The target is a PAN domain protein from Strongyloidea nematodes, possibly just one domain of it. The site is a mostly helical surface mixing charged, polar and hydrophobic side chains.

Target sequence: MGGEYSACIAPSYFVTASVPILQSYQFVSIFNQMHYVCGAGMQIYLDNEDCMSTTWGGETGDLLNACRYSFEQKSDKLPDNACFLANTFTSCFEQQFQQGCGLDARDTQFWGCEYARVEVFTRFPQCEVSCVLPYAGGIIG

Starting antibody Fv: VH: EVQLVESGGGLVQPGGSLRLSCAASGFTFSDYYMHWVRQAPGKGLEWLGEIIIEIGEADYADSVKGRFTISADTSKNTAYLQMNSLRAEDTAVYYCARDTGEYPPMAFAYWGQGTLVTVSS VL: DIQMTQSPSSLSASVGDRVTITCRASQDIEYQLAWYQQKPGKAPKLLIYSASKLQSGVPSRFSGSGSGTDFTLTISSLQPEDFATYYCQQYLDIPWTFGQGTKVEIK

Backbone model:
């Protein structure tokens, strides 16, 4: 009965509403991403908690925000190319967790990609975005 | 080694047209955005637009939207800037630039040498 | 559009001096800022991106700091090859915009 289950029941860390615009898909994305974090993604996060928590702040955290901003802006202008943009967005998240946790922590890179893919799937469920499984190598689009 | 080489600059009259080329080598061309930046004599730098090479989609600064077109030919590893309805204020050195290779595109890590376009009667 | 304002527009300094150039954005650009060096007749050269990250091959005497709206480029000990014009640039949102430049001259 570890502290990891208490963290998933206390949603405040991941339910930070940085949303100046209320849109239903943004709310749904947050909840779907919480389901990943507290489900399939929980063990990866617990195993790498220090570096992954640090990744959300500072330079890497700003780049994560930039990844999302770029995806939202470009996909609004180029909706027919949304799936191409989505694959770039998920790769961007993978890269930031690589920067935060290092090349050897490949499960964190997969986690970052999956976290972003859940957001993609909420808005663009038709897109088939692939995340590289742990220990399969580098980024493959 | 990454190289960008602009060509096609020259003297043109107002209302005229000119096409600039940016020949690229040393990297996988379609993996990147390409950007165009100009610098009027004695002035600062102005971003003109970008192209997502893989999908062929471009975006432009308001100052040139409707007059300039950015395109790319992946078979020749070359980006183009088609400039129409040229004005005296378009006189500048024109650079192509490639980002650092990260997404979203960041700062311009690689620049060509520039090509001069002079628009005068 | 995001406007970038540099200060000063020019400065004179001697070899070995510590030089500081500032850049202010008209809105919060987080860390999405780059610094360039340009010598007469040459293309700009990237020095710093992400506000503080040194580009490969750039001497460690160059450093950047700041976030949000206020940014600083510092040259800790000016060298003869550092006399040039320096530009900041934001890349948060298109159009990407540059500061007007700061000319660093020999005193």
């Amino acid at each position: 009965m570890g502290g990891e289950y208490s963290a998933c029941i206390a949603p405040s860390y991941f339910v930070t509403a940085s949303v100046p615009i209320l849109q239903s898909y943004q709310f749904v994305s947050i909840f779907n991403q919480m389901h990943y974090v507290c489900g399939a993604g929980m063990q990866i996060y617990l195993d790498n908690e220090d570096c992954m928590s640090t990744t959300w702040g500072g330079e890497t955290g700003d780049l994560l925000n930039a990844c999302r901003y770029s995806f939202e802006q470009k996909s609004d202008k180029l909706p027919d190319n949304a799936c191409f943009l989505a694959n770039t967005f998920t790769s961007c998240f993978e890269q930031q967790f690589q920067q935060g946790c290092g090349l050897d922590a490949r499960d964190t890179q997969f986690w970052g990609c999956e976290y972003a893919r859940v957001e993609v799937f909420t808005r663009f469920p038709q897109c088939e975005v692939s995340c590289v499984l742990p220990y399969a190598g580098g980024i493959i689009g | 080694e990454v190289q960008l080489v602009e060509s096609g600059g020259g003297l043109v009259q107002p209302g005229g047209s000119l096409r600039l080329s940016c020949a690229a080598s040393g990297f996988t061309f379609s993996d990147y955005y390409m950007h165009w930046v100009r610098q009027a004599p004695g002035k600062g730098l102005e971003w003109l637009g970008e192209i997502i090479i893989e999908i062929g989609e471009a975006d432009y600064a308001d100052s040139v939207k409707g007059r300039f077109t950015i395109s790319a030919d992946t078979s020749k590893n070359t980006a183009y800037l088609q400039m129409n309805s040229l004005r005296a204020e378009d006189t500048a050195v024109y650079y192509c630039a490639r980002d650092t290779g990260e997404y979203p595109p960041m700062a311009f890590a690689y620049w060509g040498q520039g090509t001069l376009v002079t628009v005068s009667s | 559009d995001i406007q970038m304002t540099q200060s000063p527009s020019s400065l004179s300094a001697s070899v070995g001096d510590r030089v500081t150039i500032t850049c202010r954005a008209s809105q919060d650009i987080e860390y999405q800022l780059a610094w360039y060096q340009q010598k007469p007749g040459k293309a700009p050269k990237l020095l710093i991106y992400s506000a503080s990250k040194l580009q490969s091959g750039v001497p460690s005497r160059f450093s950047g700091s700041g976030s949000g709206t206020d940014f600083t480029l510092t040259i800790s000990s000016l060298q003869p090859e550092d006399f040039a014009t320096y530009y900041c640039q934001q890349y948060l949102d298109i159009p990407w915009t540059f500061g007007q430049g700061t000319k660093v001259e020999i005193k």

Every structure and outcome here comes from computation rather than measurement. Numbering runs sequentially along each chain. Binder residues carry VH or VL, and unprefixed residues are the target's.

## Round 1: VL 30 and 52

Problem: VL E30 lies against the like-charged D62, while VL S52 has no steady contact. Do VL E30->L and VL S52->R strengthen or weaken the complex?

Solution: They are predicted to strengthen it, making this the current lead. VL L30 packs against N65 and A66, and VL Q32 reaches A66, though VH Y103 loses its hydrogen bond to S70. VL R52 finds no partner, so relief of charge repulsion is a plausible but unisolated cause.

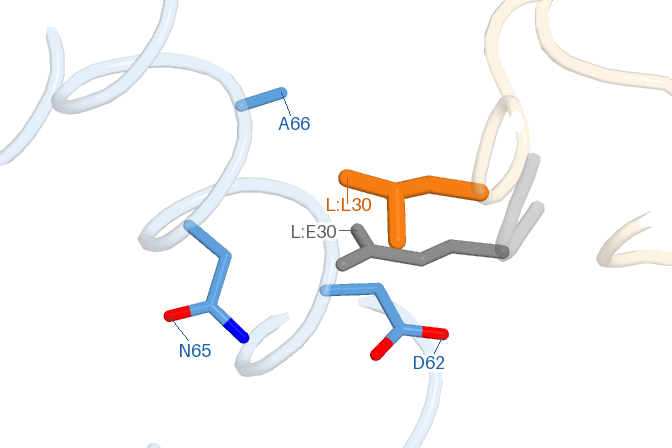
VL E30->L beside D62, N65 and A66, with the old side chain gray, the new orange and target residues blue. In every panel, a dashed line is a polar contact in that particular model; a bond that most other predictions lack is treated as absent in the text.

## Round 2: VH 55 and VL 30

Problem: VH I55 rests on N81 and F84, and VL L30 on N65 and A66. How would VH I55->L and VL L30->D change the interaction?

Solution: The prediction is far weaker, with no reliable pose. Returning an acid near D62 may hurt, but either swap could be responsible.

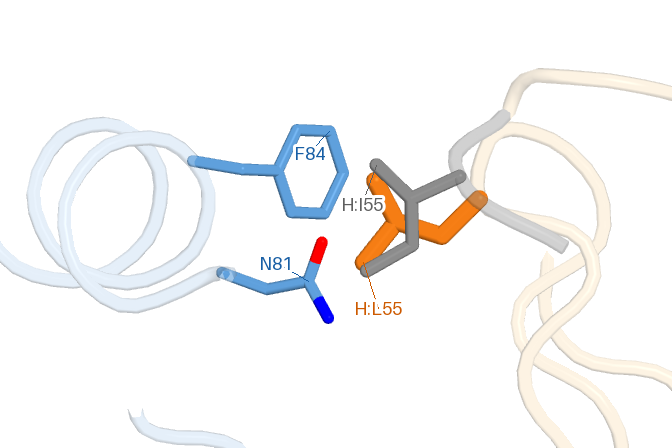
VH I55->L beside N81 and F84.

## Round 3: VH 59 and 104, VL 92 and 94

Problem: VH D59 salt-bridges K77, VH P104 grazes A66, C67 and C92, VL L92 touches Y69, and VL I94 touches K77. Do VH D59->S, VH P104->L, VL L92->F and VL I94->R make association less stable?

Solution: Yes, modelled association is far less stable, and no convincing pose emerges. Removing an acid and adding a positive charge near K77 may contribute.

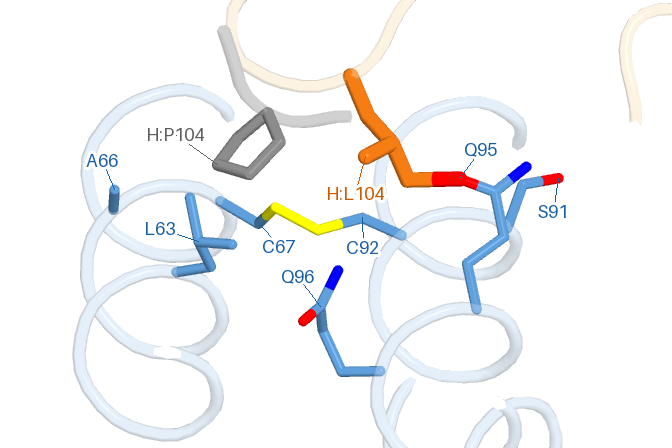
VH P104->L near A66, C67 and C92.

## Round 4: VH 52 and 103, VL 30 and 94

Problem: VH I52 contacts F84, VH Y103 contacts T88 and C92, VL L30 contacts N65 and A66, and VL I94 contacts K77. What happens to binding with VH I52->L, VH Y103->L, VL L30->Y and VL I94->W?

Solution: Predicted binding decreases. VH L103 adds contacts with S91, Q95 and Q96, and VL W94 reaches K74. However, VH L52 leaves F84 and VL Y30 only brushes D62, losses that may outweigh the gains.

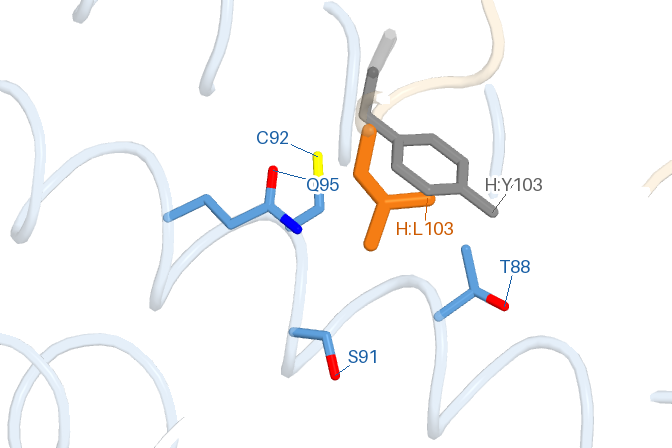
VH Y103->L beside T88, S91, C92 and Q95.

## Round 5: VH 50

Problem: VH E50 salt-bridges K74. If VH E50->L went in, would the complex be more or less stable?

Solution: Far less stable in the prediction, with no dependable pose. Leucine cannot pair with lysine's charge, suggesting this bridge is an anchor.

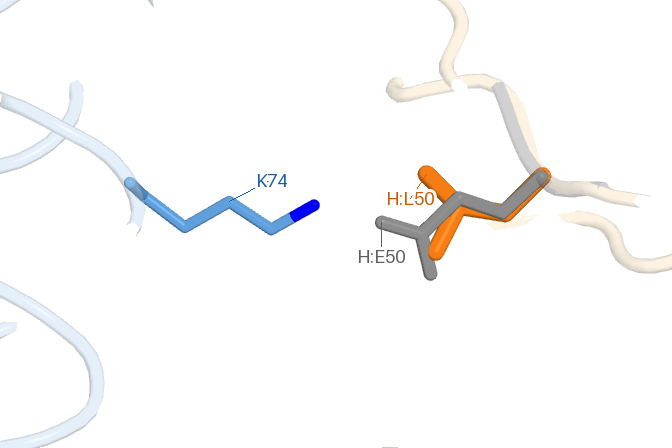
VH E50->L near K74, laid onto the earlier design's pose.

## Round 6: VH 55

Problem: VH I55 sits against N81 and F84. Does VH I55->T strengthen or weaken the complex?

Solution: It greatly weakens the modelled complex. Threonine keeps both neighbours and hydrogen-bonds to N81, but the bridge from VH D59 to K77 disappears. A small polar residue probably suits F84 less well.

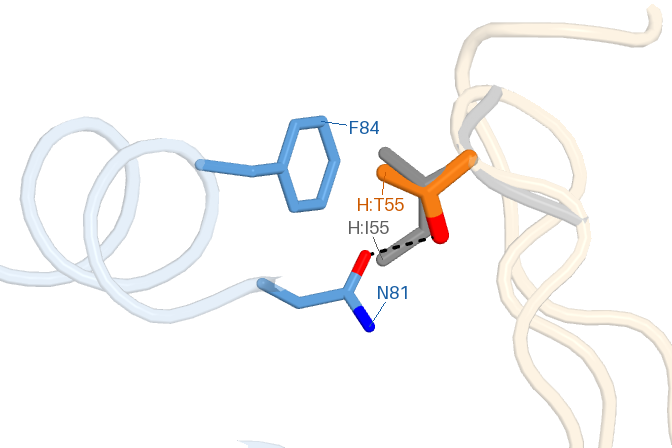
VH I55->T beside N81 and F84.

## Round 7: VL 31

Problem: VL Y31 lies against E59 and D62. Does VL Y31->R make association less stable?

Solution: No, predicted association becomes more stable, and this becomes the current lead. Arginine keeps both contacts and salt-bridges D62. Matching this acidic patch likely outweighs VL I94's lost packing against K77.

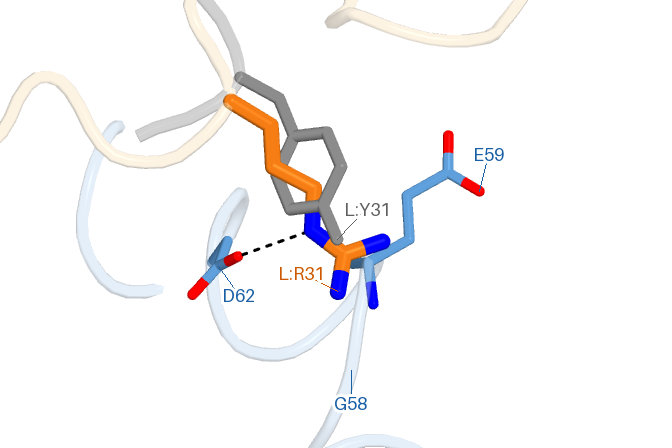
VL Y31->R beside G58, E59 and D62.

## Round 8: VH 103 and 104, VL 50 and 53

Problem: VH Y103 touches T88, S91 and C92, with a backbone hydrogen bond to Q95. VH P104 touches A66, C67 and C92. VL S50 skims E59 and L63, and VL K53 salt-bridges E59. What happens to binding with VH Y103->A, VH P104->L, VL S50->K and VL K53->Y?

Solution: Predicted binding increases, and all four join the current lead. VH A103 sits on S91 and C92, VH L104 on C67 and C92, and VL K50 on L63. VL Y53 hydrogen-bonds to E59 and Q99, while VL R52 takes over the E59 bridge. This network may explain the gain, though no single swap can be credited.

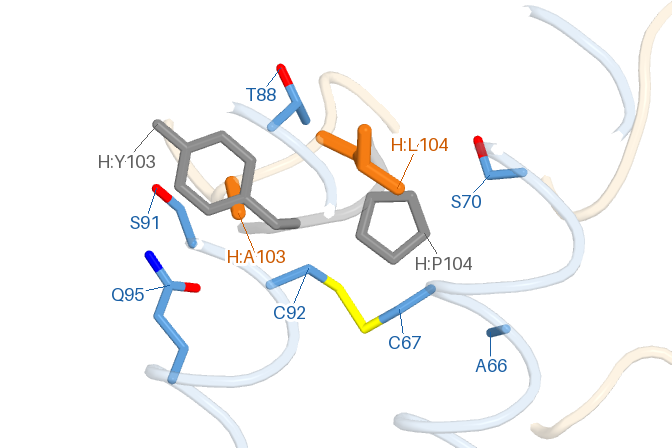
VH Y103->A and VH P104->L near C67, S91 and C92.

## Round 9: VH 50 and 59, VL 31 and 52

Problem: VH E50, VH D59, VL R31 and VL R52 salt-bridge K74, K77, D62 and E59, respectively. How would VH E50->P, VH D59->S, VL R31->S and VL R52->W change the interaction?

Solution: They are expected to weaken it sharply. The binder shifts, bringing VH P50 and VH S59 onto F84. VL S31 scarcely reaches E59, and VL W52 has no lasting contact. Losing those bridges is the likely cause.

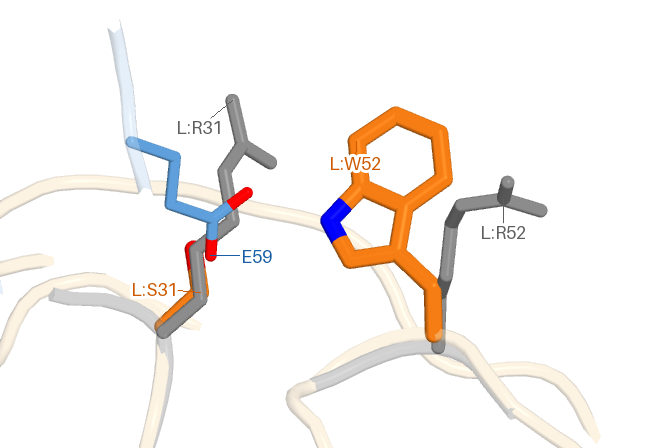
VL R31->S and VL R52->W near E59, with the old binder laid onto the new pose.

## Round 10: VH 102

Problem: VH E102 just brushes Q95. Would VH E102->D make the complex more or less stable?

Solution: About equally stable in the model, so the current lead stays. The shorter acid has no steady contact, but there was probably little to lose.

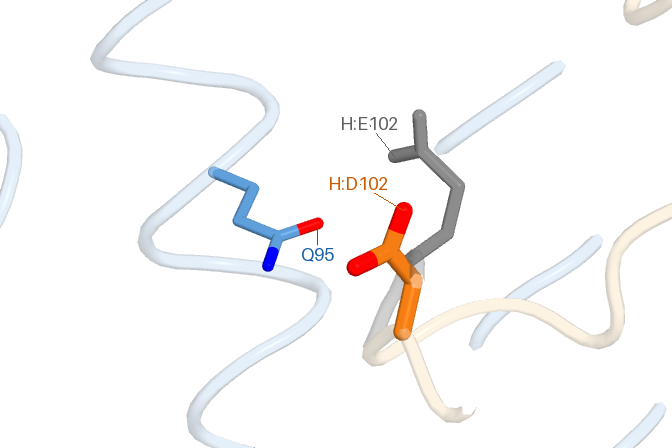
VH E102->D near Q95.

## Round 11: VH 57

Problem: VH E57 leans on L78. Does VH E57->I strengthen or weaken the complex?

Solution: It is predicted to do neither and is not kept. Isoleucine also touches L78, suggesting charge matters little here.

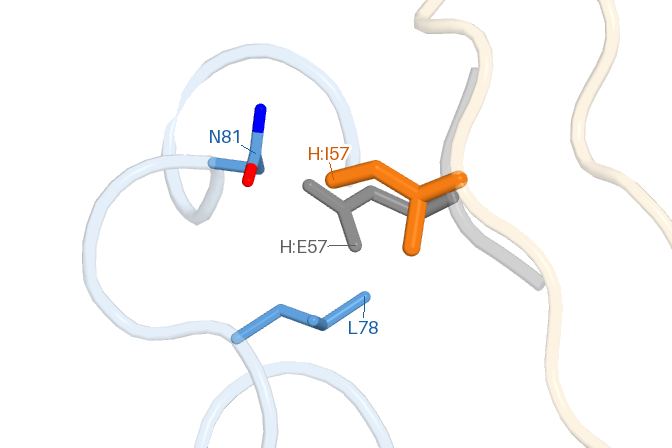
VH E57->I beside L78 and N81.

## Round 12: VH 103 and 104, VL 53 and 94

Problem: VH A103 touches S91 and C92, and VH L104 touches C67 and C92. VL Y53 hydrogen-bonds to E59 and Q99, and VL I94 grazes K74 and K77. Do VH A103->P, VH L104->P, VL Y53->K and VL I94->T make association less stable?

Solution: No, computed stability is about the same, and the current lead stands. The prolines add Q95 and S70 contacts, and VL T94 hydrogen-bonds to K77, perhaps offsetting VL K53's lack of partners.

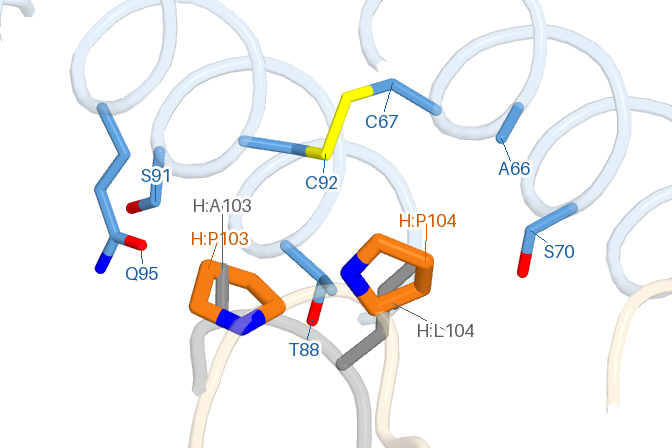
VH A103->P and VH L104->P near C67, S70, S91, C92 and Q95.

## Round 13: VH 29

Problem: VH F29 has no regular target contact. What happens to binding with VH F29->S?

Solution: Predicted binding decreases. Serine makes no contact either, yet VH E54, VH I55 and VH E57 lose their packing against F84, N81 and L78, respectively. The phenylalanine may support the binding loops from within.

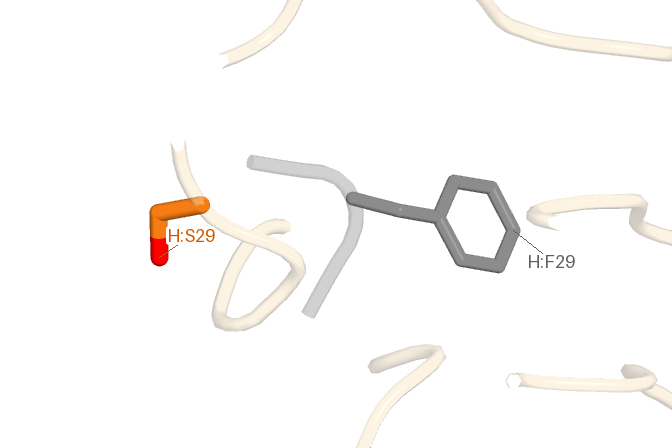
VH F29->S, with the old binder laid onto the new pose and no target residue nearby.

## Round 14: VH 33 and 57

Problem: VH Y33 rests on K74, and VH E57 on L78. With VH Y33->D and VH E57->I, would the complex be more or less stable?

Solution: About equally stable by prediction, and neither is kept. VH I57 holds L78 while VH D33 only skims K74, so the ring seems dispensable.

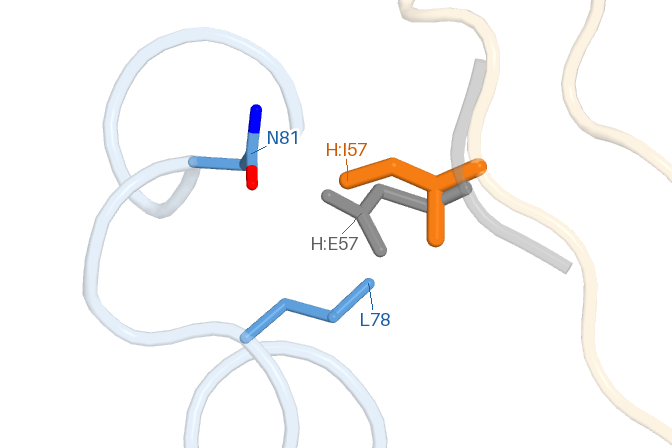
VH E57->I near L78 and N81.

## Round 15: VH 33, 50 and 59, VL 53

Problem: VH Y33 touches K74, VH E50 and VH D59 bridge K74 and K77, and VL Y53 hydrogen-bonds to E59 and Q99. Do VH Y33->F, VH E50->L, VH D59->E and VL Y53->W strengthen or weaken the complex?

Solution: They weaken the predicted complex. VH F33 meets F84 as VH I52, VH E54 and VH I55 leave it. VL W53 retains the E59 hydrogen bond. VH L50 and VH E59 make only glancing contacts, and losing both lysine bridges probably hurts.

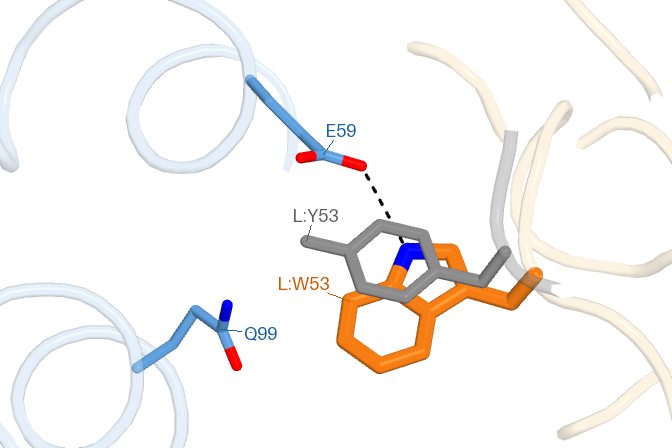
VL Y53->W beside E59 and Q99.

## Round 16: VH 30 and 57

Problem: VH S30 has no steady partner, and VH E57 touches L78. How would VH S30->I and VH E57->I change the interaction?

Solution: Little change is predicted, so the current lead remains. VH I30 stays unengaged and VH I57 keeps L78, which likely explains the tie.

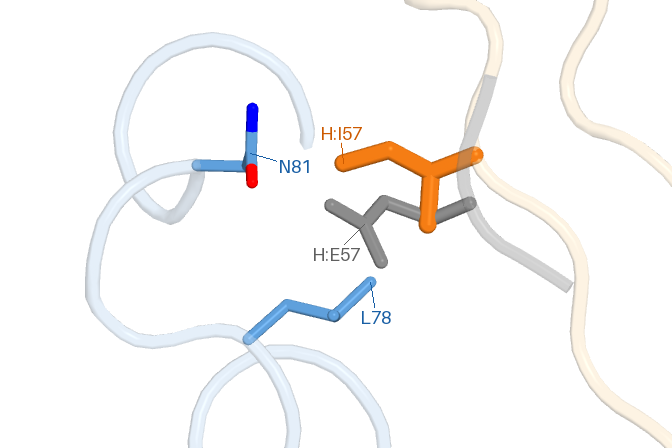
VH E57->I with L78 and N81.

## Round 17: VH 102 and 103

Problem: VH E102 grazes Q95, and VH A103 contacts S91 and C92. Do VH E102->D and VH A103->P make association less stable?

Solution: No, modelled stability is about the same, and neither is adopted. VH D102 reaches T88 and VH P103 adds Q95, perhaps balancing VL R52's lost packing against E59.

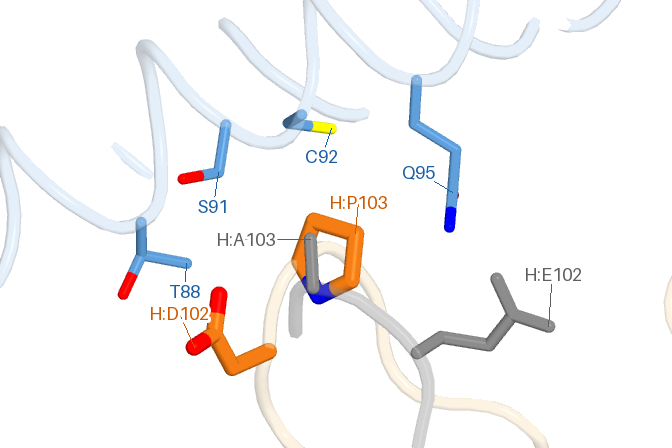
VH E102->D and VH A103->P near T88, S91, C92 and Q95.

## What this target wants

The best design comes from round 8 and is predicted to bind far better than the start. It carries VH Y103->A, VH P104->L, VL E30->L, VL Y31->R, VL S50->K, VL S52->R and VL K53->Y.

Final sequence: VH: EVQLVESGGGLVQPGGSLRLSCAASGFTFSDYYMHWVRQAPGKGLEWLGEIIIEIGEADYADSVKGRFTISADTSKNTAYLQMNSLRAEDTAVYYCARDTGEALPMAFAYWGQGTLVTVSS VL: DIQMTQSPSSLSASVGDRVTITCRASQDILRQLAWYQQKPGKAPKLLIYKARYLQSGVPSRFSGSGSGTDFTLTISSLQPEDFATYYCQQYLDIPWTFGQGTKVEIK

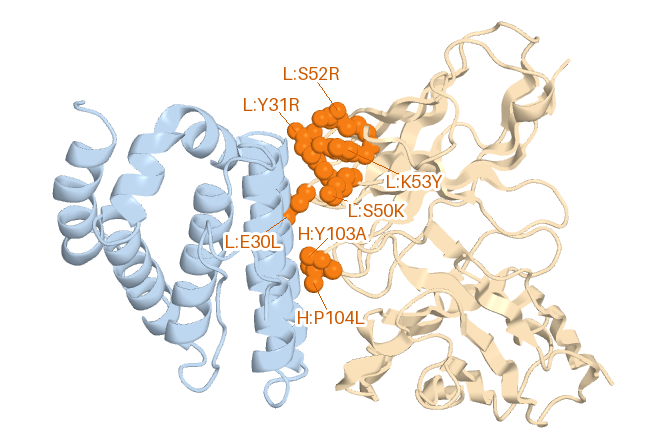
The final complex, with the target pale blue, the binder pale orange and changed side chains as orange spheres.

The predictions favor matching charges on both sides of the site: acids at VH 50 and VH 59 for K74 and K77, and arginines at VL 31 and VL 52 for D62 and E59. They also favor hydrophobic packing, with isoleucines at VH 52 and VH 55 against F84 and leucine at VL 30 against N65 and A66. Single swaps support VH E50, VH I55 and VL R31 most directly.

Alanine at VH 103 and leucine at VH 104 fit around C92, alongside a hydrogen-bonding tyrosine at VL 53, though another combination does about as well. VH 57 and VH 102 tolerate the swaps tried. The predictions argue against removing the salt bridges, placing an acid at VL 30, or putting small polar residues at VH 55 or VH 29.